# Varying a minibinder against a DinB-like domain-containing protein

The target is a DinB-like domain-containing protein from Planctomycetota: MQRTTGNIIADSLESAVSYADRLRQDIPHIEAARFARPGGHMVSSNHPCFIFGHLSLYPPKVLGQLDQKSLPIPAGFEKTFDKTATCQDDPNHTVYPSFDEVLAFFSAGHKKLIETLRGTPNEAFDHPNPAEGPLAERFPTLSSVHAFYCGGHIMSHLGQLSAWRRMQGLPPA

The starting minibinder is: SEDEKELQKLIKRDKAGDFFDFGLLFALQPFQDKLIDKLLAGELSKKDEEETFRRLVIAMEIMDRRLKEFDDMLDN

In silico complex, binder last:
Amino acid sequence: MQRTTGNIIADSLESAVSYADRLRQDIPHIEAARFARPGGHMVSSNHPCFIFGHLSLYPPKVLGQLDQKSLPIPAGFEKTFDKTATCQDDPNHTVYPSFDEVLAFFSAGHKKLIETLRGTPNEAFDHPNPAEGPLAERFPTLSSVHAFYCGGHIMSHLGQLSAWRRMQGLPPA
Amino acid sequence: SEDEKELQKLIKRDKAGDFFDFGLLFALQPFQDKLIDKLLAGELSKKDEEETFRRLVIAMEIMDRRLKEFDDMLDN
């Protein structure tokens, strides 16, 4: 059976989401919005709540580029998690939505994206990447830029999550 | 120290400005892991602990900045 472009991209995204699911399983939810403290030293790297929240904003962007409906973004998520936001330590639980809410939107959004990619005809992926500059030169079509998100881009953010887990003393996922 | 030499190599590689140097991200991950393990072991002198922490922060700042640069590809 011939594999479509959308199925090839979706296979990679499914693998990345499966890894994300393993990484989140052991994270105490009370700590998900906290900076890590390896050896008592606070490190202001992105915490799990921010990483999952940030990644949860990409399925709506990808679906929009494919002229497909996306799940509504929860109120406040764009301001809290978009590329302009800075991750904050949240010891009083007053800044971020609950980790459950963030994970729910991450999972539902990526499930819808995977389903849509598998159903998308190859021709839709021939459209130009709307970004400008070096990214458009490197990833000239929707096929290439979506393959980058669903592979290297999401996996790089998950590497940051893996580092946070290690700083907190959590076992390998 | 060997960790300082490795950090300086990573900084120089970052400053070379190759946006698509994914090998830098792959090099940063195990370097971060090594520094984290040293901090968690609790066997460093106070001076070495402070230097290890400084190196970890710098490595993580490089990673974070390069990840933010990837965000623009879907920003429209």
């Amino acid at each position: 059976m011939q594999r479509t472009t959308g199925n090839i991209i979706a296979d990679s995204l499914e693998s990345a989401v499966s890894y994300a699911d393993r990484l989140r399983q052991d994270i105490p939810h009370i700590e998900a919005a906290r900076f890590a403290r390896p050896g008592g030293h606070m490190v202001s790297s992105n915490h799990p709540c921010f990483i999952f929240g940030h990644l949860s904003l990409y399925p709506p962007k990808v679906l929009g580029q494919l002229d497909q409906k996306s799940l509504p973004i929860p109120a406040g998520f764009e301001k809290t998690f978009d590329k302009t936001a800075t991750c904050q330590d949240d010891p009083n639980h007053t800044v971020y939505p609950s980790f459950d809410e963030v994970l729910a939107f991450f999972s539902a959004g990526h499930k819808k994206l995977i389903e849509t990619l598998r159903g998308t005809p190859n021709e839709a992926f021939d459209h130009p990447n709307p970004a400008e500059g070096p990214l458009a030169e490197r990833f000239p079509t929707l096929s290439s830029v979506h393959a980058f998100y669903c592979g290297g881009h999401i996996m790089s953010h998950l590497g940051q999550l893996s580092a946070w887990r290690r700083m907190q003393g959590l076992p390998p996922a | 120290s060997e960790d300082e030499k490795e950090l300086q190599k990573l900084i120089k590689r970052d400053k070379a400005g190759d946006f698509f140097d994914f090998g830098l991200l792959f090099a940063l991950q195990p370097f971060q892991d090594k520094l984290i393990d040293k901090l968690l072991a609790g066997e460093l002198s106070k001076k070495d602990e402070e230097e290890t922490f400084r190196r970890l922060v710098i490595a993580m700042e490089i990673m974070d900045r390069r990840l933010k640069e990837f965000d623009d590809m879907l920003d429209n």

All structures and effects on binding described here are computed predictions, not measurements.

## Along the target's helices, from Leu135 to Arg166

Should I expect M73A to alter binding, given that the binder's Met73, in helix 3, rests against the target's Leu135 and Phe148?

No, binding is predicted to stay intact. Alanine keeps the Leu135 contact and loses Phe148, which suggests that methionine's reach is dispensable. The starting design remains the reference, the best design so far, from which each mutant is made.

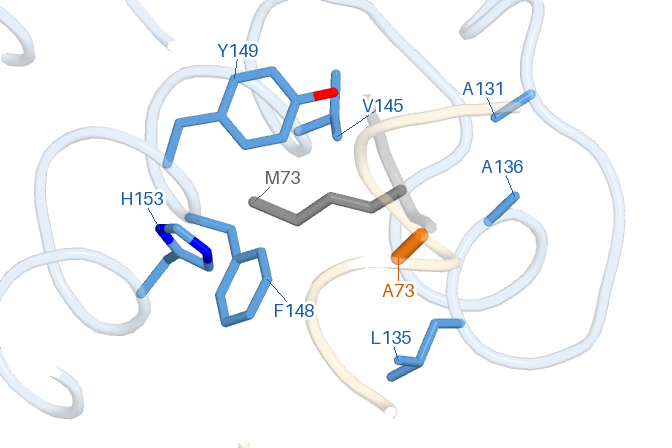
M73A is shown near the target's Leu135 and Phe148, with the old side chain gray, the new one orange and target residues blue. In every panel, a dashed line is a polar contact in that particular model; a bond that most other predictions lack is treated as absent in the text.

The binder's Leu25, in helix 2, only grazes the target's Ser156. Is the L25A mutant predicted to bind more weakly than the reference, or more strongly?

More weakly, the prediction says. Ala25 has no lasting target contact, and the binder's Asp75 loses its salt bridge to the target's Lys83. The local contacts explain little, though leucine may support the binder's own fold.

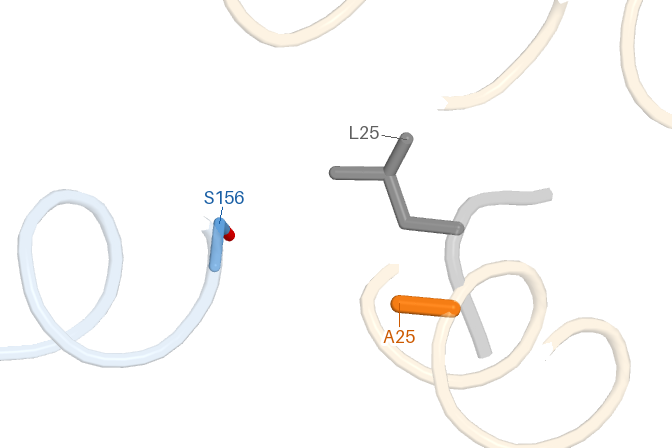
L25A is shown with the target's Ser156.

Does the modelled binder hold on as well with Q32G, which removes a helix 2 side chain that brushes the target's Ala163?

Yes, about as well in the model. Gly32 makes no stable contact with the target, so the glutamine probably adds little. The reference stays the same.

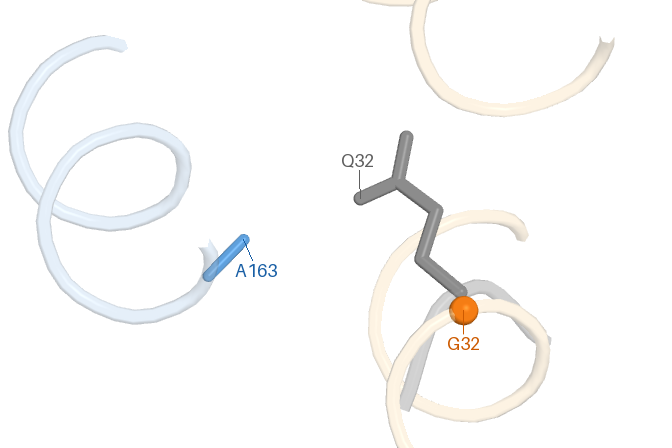
Q32G is shown with the target's Ala163.

The binder's Asp33, in helix 2, lies against the target's Arg166 and forms a salt bridge with it. Does D33N compromise recognition?

No, predicted recognition is essentially unaffected, and the change is not kept. Neutral Asn33 still touches Arg166, so this charge pair seems optional, perhaps because the binder's Asp37 pairs with the same arginine.

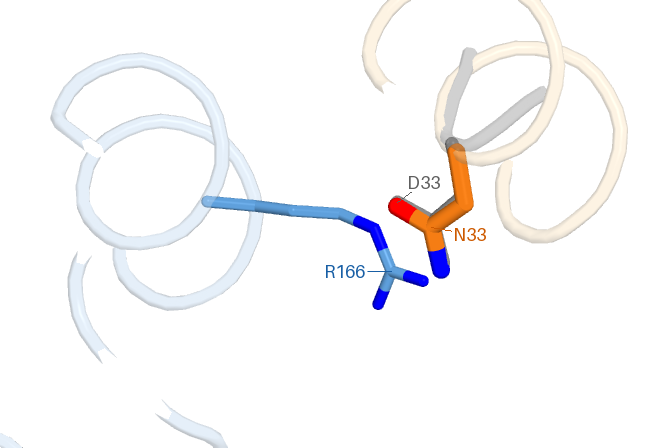
D33N is shown with the target's Arg166.

## The target's Pro38 and His41 loop, with Phe148 and Arg166

In helix 3, the binder's Glu49 touches the target's His41, while Phe70 meets the target's Phe148 and His153. Should I expect E49G+F70E to leave binding intact, or change it?

Expect a large change for the worse. Gly49 lets go of His41, and Glu70 retains only Phe148. A charge in an aromatic patch may be costly, and glycine may loosen the helix, but the two effects cannot be separated.

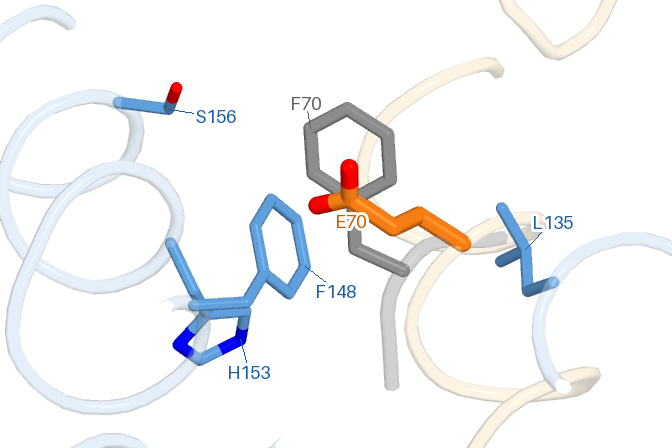
F70E is shown with the target's Phe148 and His153.

Would D33L+L40W be expected to bind more weakly or more strongly, when it replaces both the binder's Asp33, paired with the target's Arg166, and its Leu40, which leans on the target's Pro38?

Far more weakly, by prediction. Leu33 touches Arg166 without a salt bridge. Trp40 spreads over the target's Pro38, Met167, Gln168 and Gly169 and hydrogen-bonds to the backbone of Arg166 and Met167, while the binder's Asp75 loses its salt bridge. Since D33N is tolerated, losing the charge at 33 is unlikely to be the whole cause. Leucine may suit that polar site poorly, or the bulky tryptophan may shift the binder.

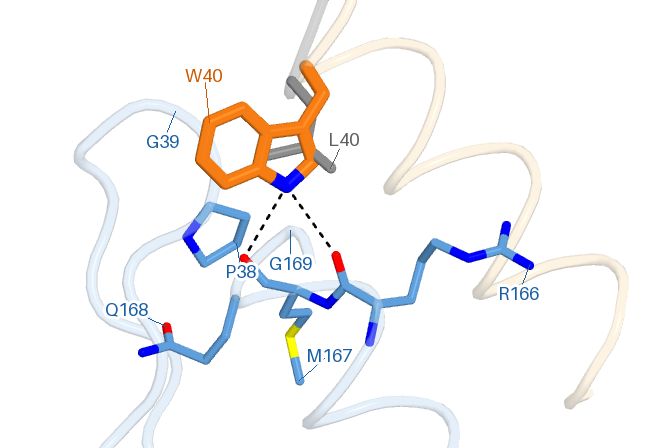
L40W is shown with the target's Pro38, Arg166, Met167, Gln168 and Gly169.

## Around the target's histidine cluster

The binder's Asp71, in helix 3, hydrogen-bonds to the target's His54, Tyr58 and His153. Is the D71N mutant still expected to hold on as well as before?

No, it is predicted to hold on far less well. Asn71 bonds to the target's His54, His153 and His157 but loses Tyr58. The two side chains are nearly the same size, so the site probably prefers a charged carboxylate to a neutral amide.

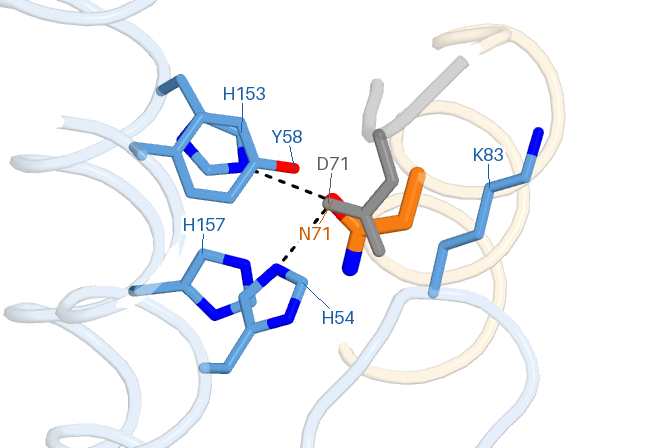
D71N is shown with the target's His54, Tyr58, His153 and His157.

The binder's Phe19 sits in a loop with no lasting target contact, and its Leu67, in helix 3, lies against the target's Ser156, His157 and Gln160. Does F19G+L67V compromise recognition?

No, predicted recognition improves, and this mutant becomes the reference. Val67 keeps the same partners, Gly19 stays clear of the target, and the binder's Glu49 gains a hydrogen bond to the target's His41. The smaller valine may fit more easily, or glycine may relax the loop, but neither change is tested alone.

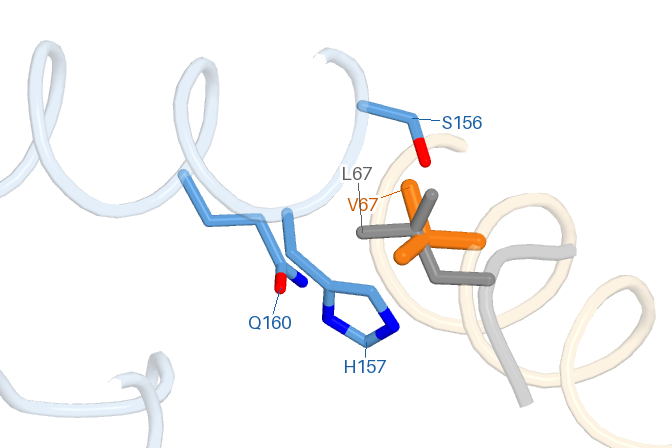
L67V is shown with the target's Ser156, His157 and Gln160.

In this reference, the binder's Asp71 hydrogen-bonds to the target's His54, Tyr58, His153 and His157 and touches Lys83. Should I expect D71S to preserve binding, or alter it?

Expect it to alter binding for the worse. Ser71 keeps His54, Tyr58 and Lys83 but gives up His153 and His157. A short, neutral hydroxyl apparently cannot span the cluster.

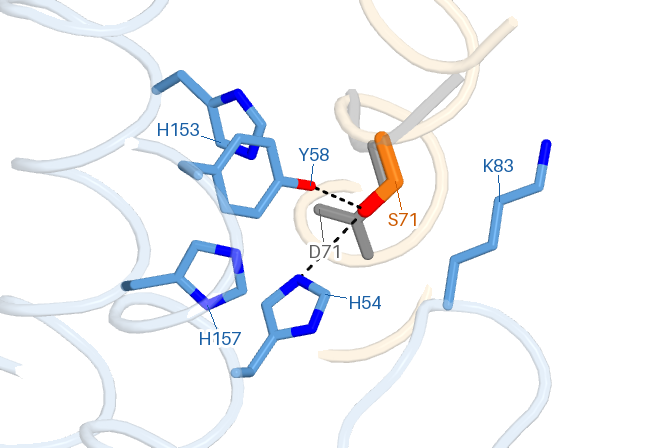
D71S is shown with the target's His54, Tyr58, His153 and His157.

Next along helix 3, the binder's Asp72 forms a salt bridge with the target's Lys83. Is D72N predicted to bind more weakly than the reference, or more strongly?

Probably neither, as the two are predicted to be roughly equal. Asn72 hydrogen-bonds to the same lysine, which seems an adequate substitute. The reference keeps Asp72.

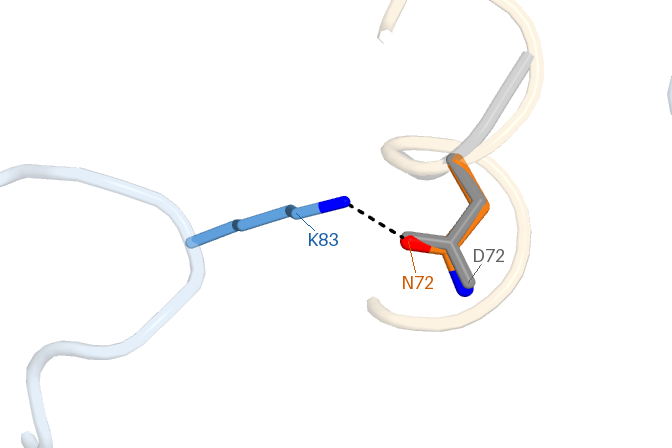
D72N is shown with the target's Lys83.

The binder's Asp37, in helix 2, pairs with the target's Arg166, and its Phe70 now touches the target's Phe148, His153 and Ser156. Is D37E+F70I expected to hold on as well as the reference?

Yes, about as well in the model, and neither change is carried forward. Glu37 loses the salt bridge, and Ile70 keeps only Phe148. A hydrophobic side chain at 70 may be enough, even without a ring.

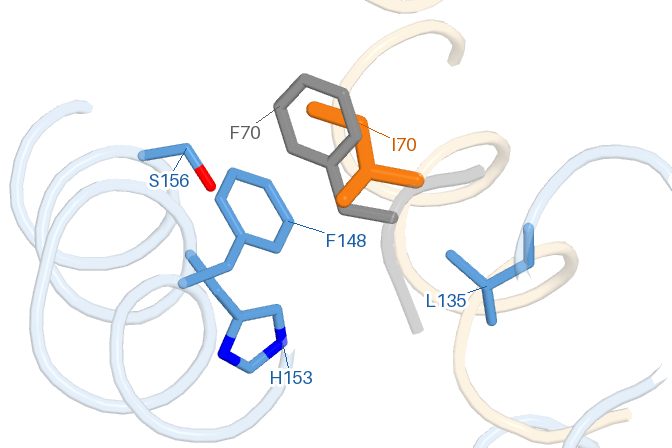
F70I is shown with the target's Phe148, His153 and Ser156.

Does D71E, which lengthens the binder's acid bonded to the target's His54, Tyr58, His153 and His157, compromise recognition?

Yes, predicted recognition suffers badly. Glu71 still bonds to the histidines but loses Tyr58, and the binder's Phe70 parts from the target's His153. Charge alone is apparently insufficient, and the extra methylene probably misplaces the carboxylate. Both asparagine and glutamate lose Tyr58, whereas the less damaging serine keeps it.

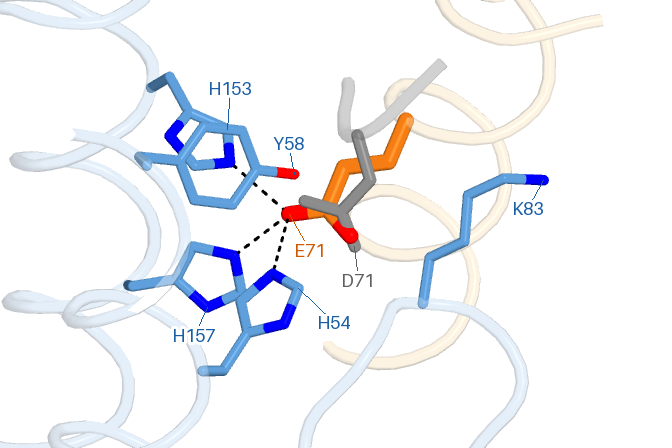
D71E is shown with the target's His54, Tyr58, His153 and His157.

## The target's surface from Phe148 to Gln160

The binder's Met63, in helix 3, makes only glancing contact with the target's Gln160. Should I expect M63Y to leave binding as it is, or change it?

Expect a change for the better, so M63Y joins F19G+L67V in the reference. Tyr63 lies over the target's Gly159 and Gln160 and hydrogen-bonds to the backbone of Ser156, while the binder's Gln29 loses its hold on Gly159. Glycine leaves the helix surface open, which plausibly suits a flat ring with a polar tip. The binder also gains hydrogen bonds from Asp64 to the target's Ser45 and from Lys68 to the backbone of the target's Lys83.

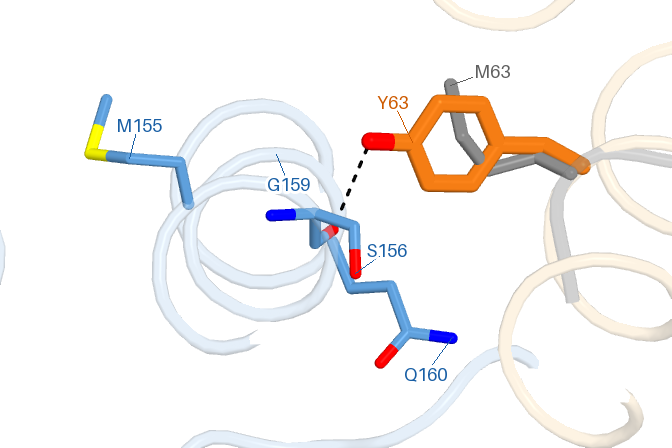
M63Y is shown with the target's Ser156, Gly159 and Gln160.

Would F22W be expected to bind more weakly or more strongly, given that the binder's Phe22, in helix 2, sits against the target's Phe148?

Most likely neither, since computed binding is about equal. Trp22 keeps Phe148 and also reaches the target's Gly152. There seems to be room for the larger ring but no benefit from it, and Phe22 stays.

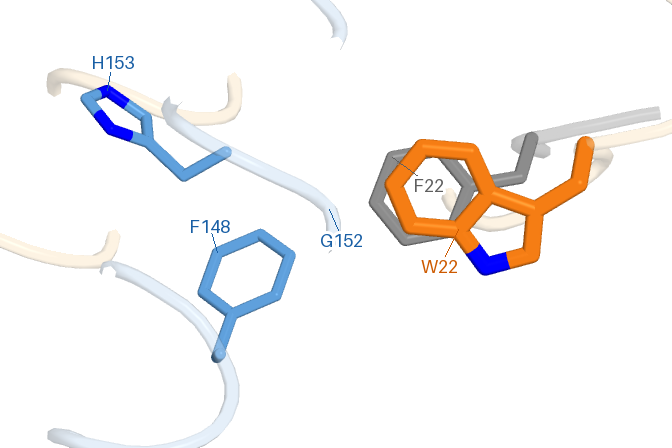
F22W is shown with the target's Phe148 and Gly152.

The binder's Tyr63 engages the target's Ser156, Gly159 and Gln160, and its Phe70 touches the target's Phe148 and Ser156. Is Y63S+F70H still expected to hold on as well?

No, its predicted hold is far weaker. Ser63 loses all of tyrosine's contacts, and His70 touches only Phe148. Removing the tyrosine ring probably contributes, and the more polar residue at 70 may too, but their shares are unknown.

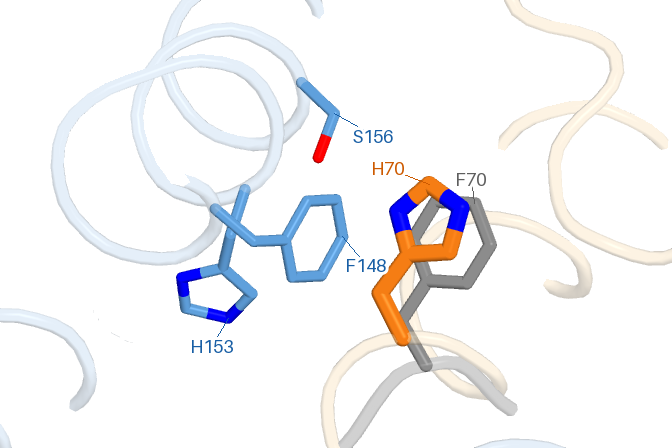
F70H is shown with the target's Phe148, His153 and Ser156.

## The whole interface

The best design of the series carries F19G+M63Y+L67V. It is predicted to bind far better than the start, with a confidently modelled interface.

Its sequence is: SEDEKELQKLIKRDKAGDGFDFGLLFALQPFQDKLIDKLLAGELSKKDEEETFRRLVIAMEIYDRRVKEFDDMLDN

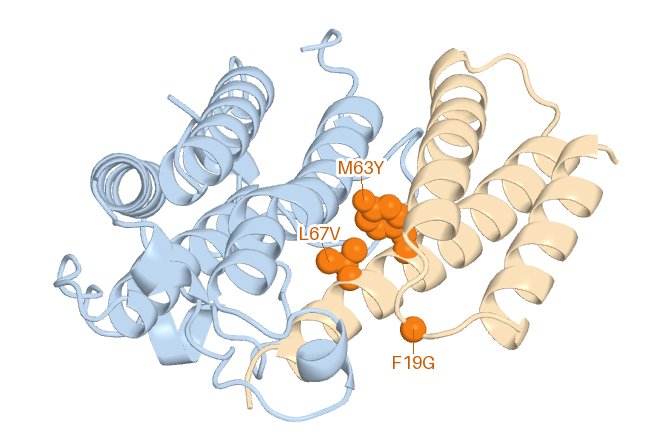
The final complex shows the target in pale blue and the binder in pale orange, with side chains that differ from the start as orange spheres.

What does this target want from a binder?

The predictions favor aspartate at binder position 71, where its length and charge appear to match the target's His54, Tyr58, His153 and His157. They also favor tyrosine at 63, over the target's Gly159 and Gln160, and valine at 67 together with glycine at 19. Hydrophobic side chains at binder positions 22 and 70 suit the target's Phe148, and the binder's Leu25 is worth keeping despite its scant contact. Binder positions 32 and 73 tolerate small residues, and 33 and 72 each accept a neutral amide.

The predictions argue against asparagine, serine or glutamate at 71. Polar residues at 70, glycine at 49, serine at 63, leucine at 33 and tryptophan at 40 also call for caution, although each appears only alongside another change.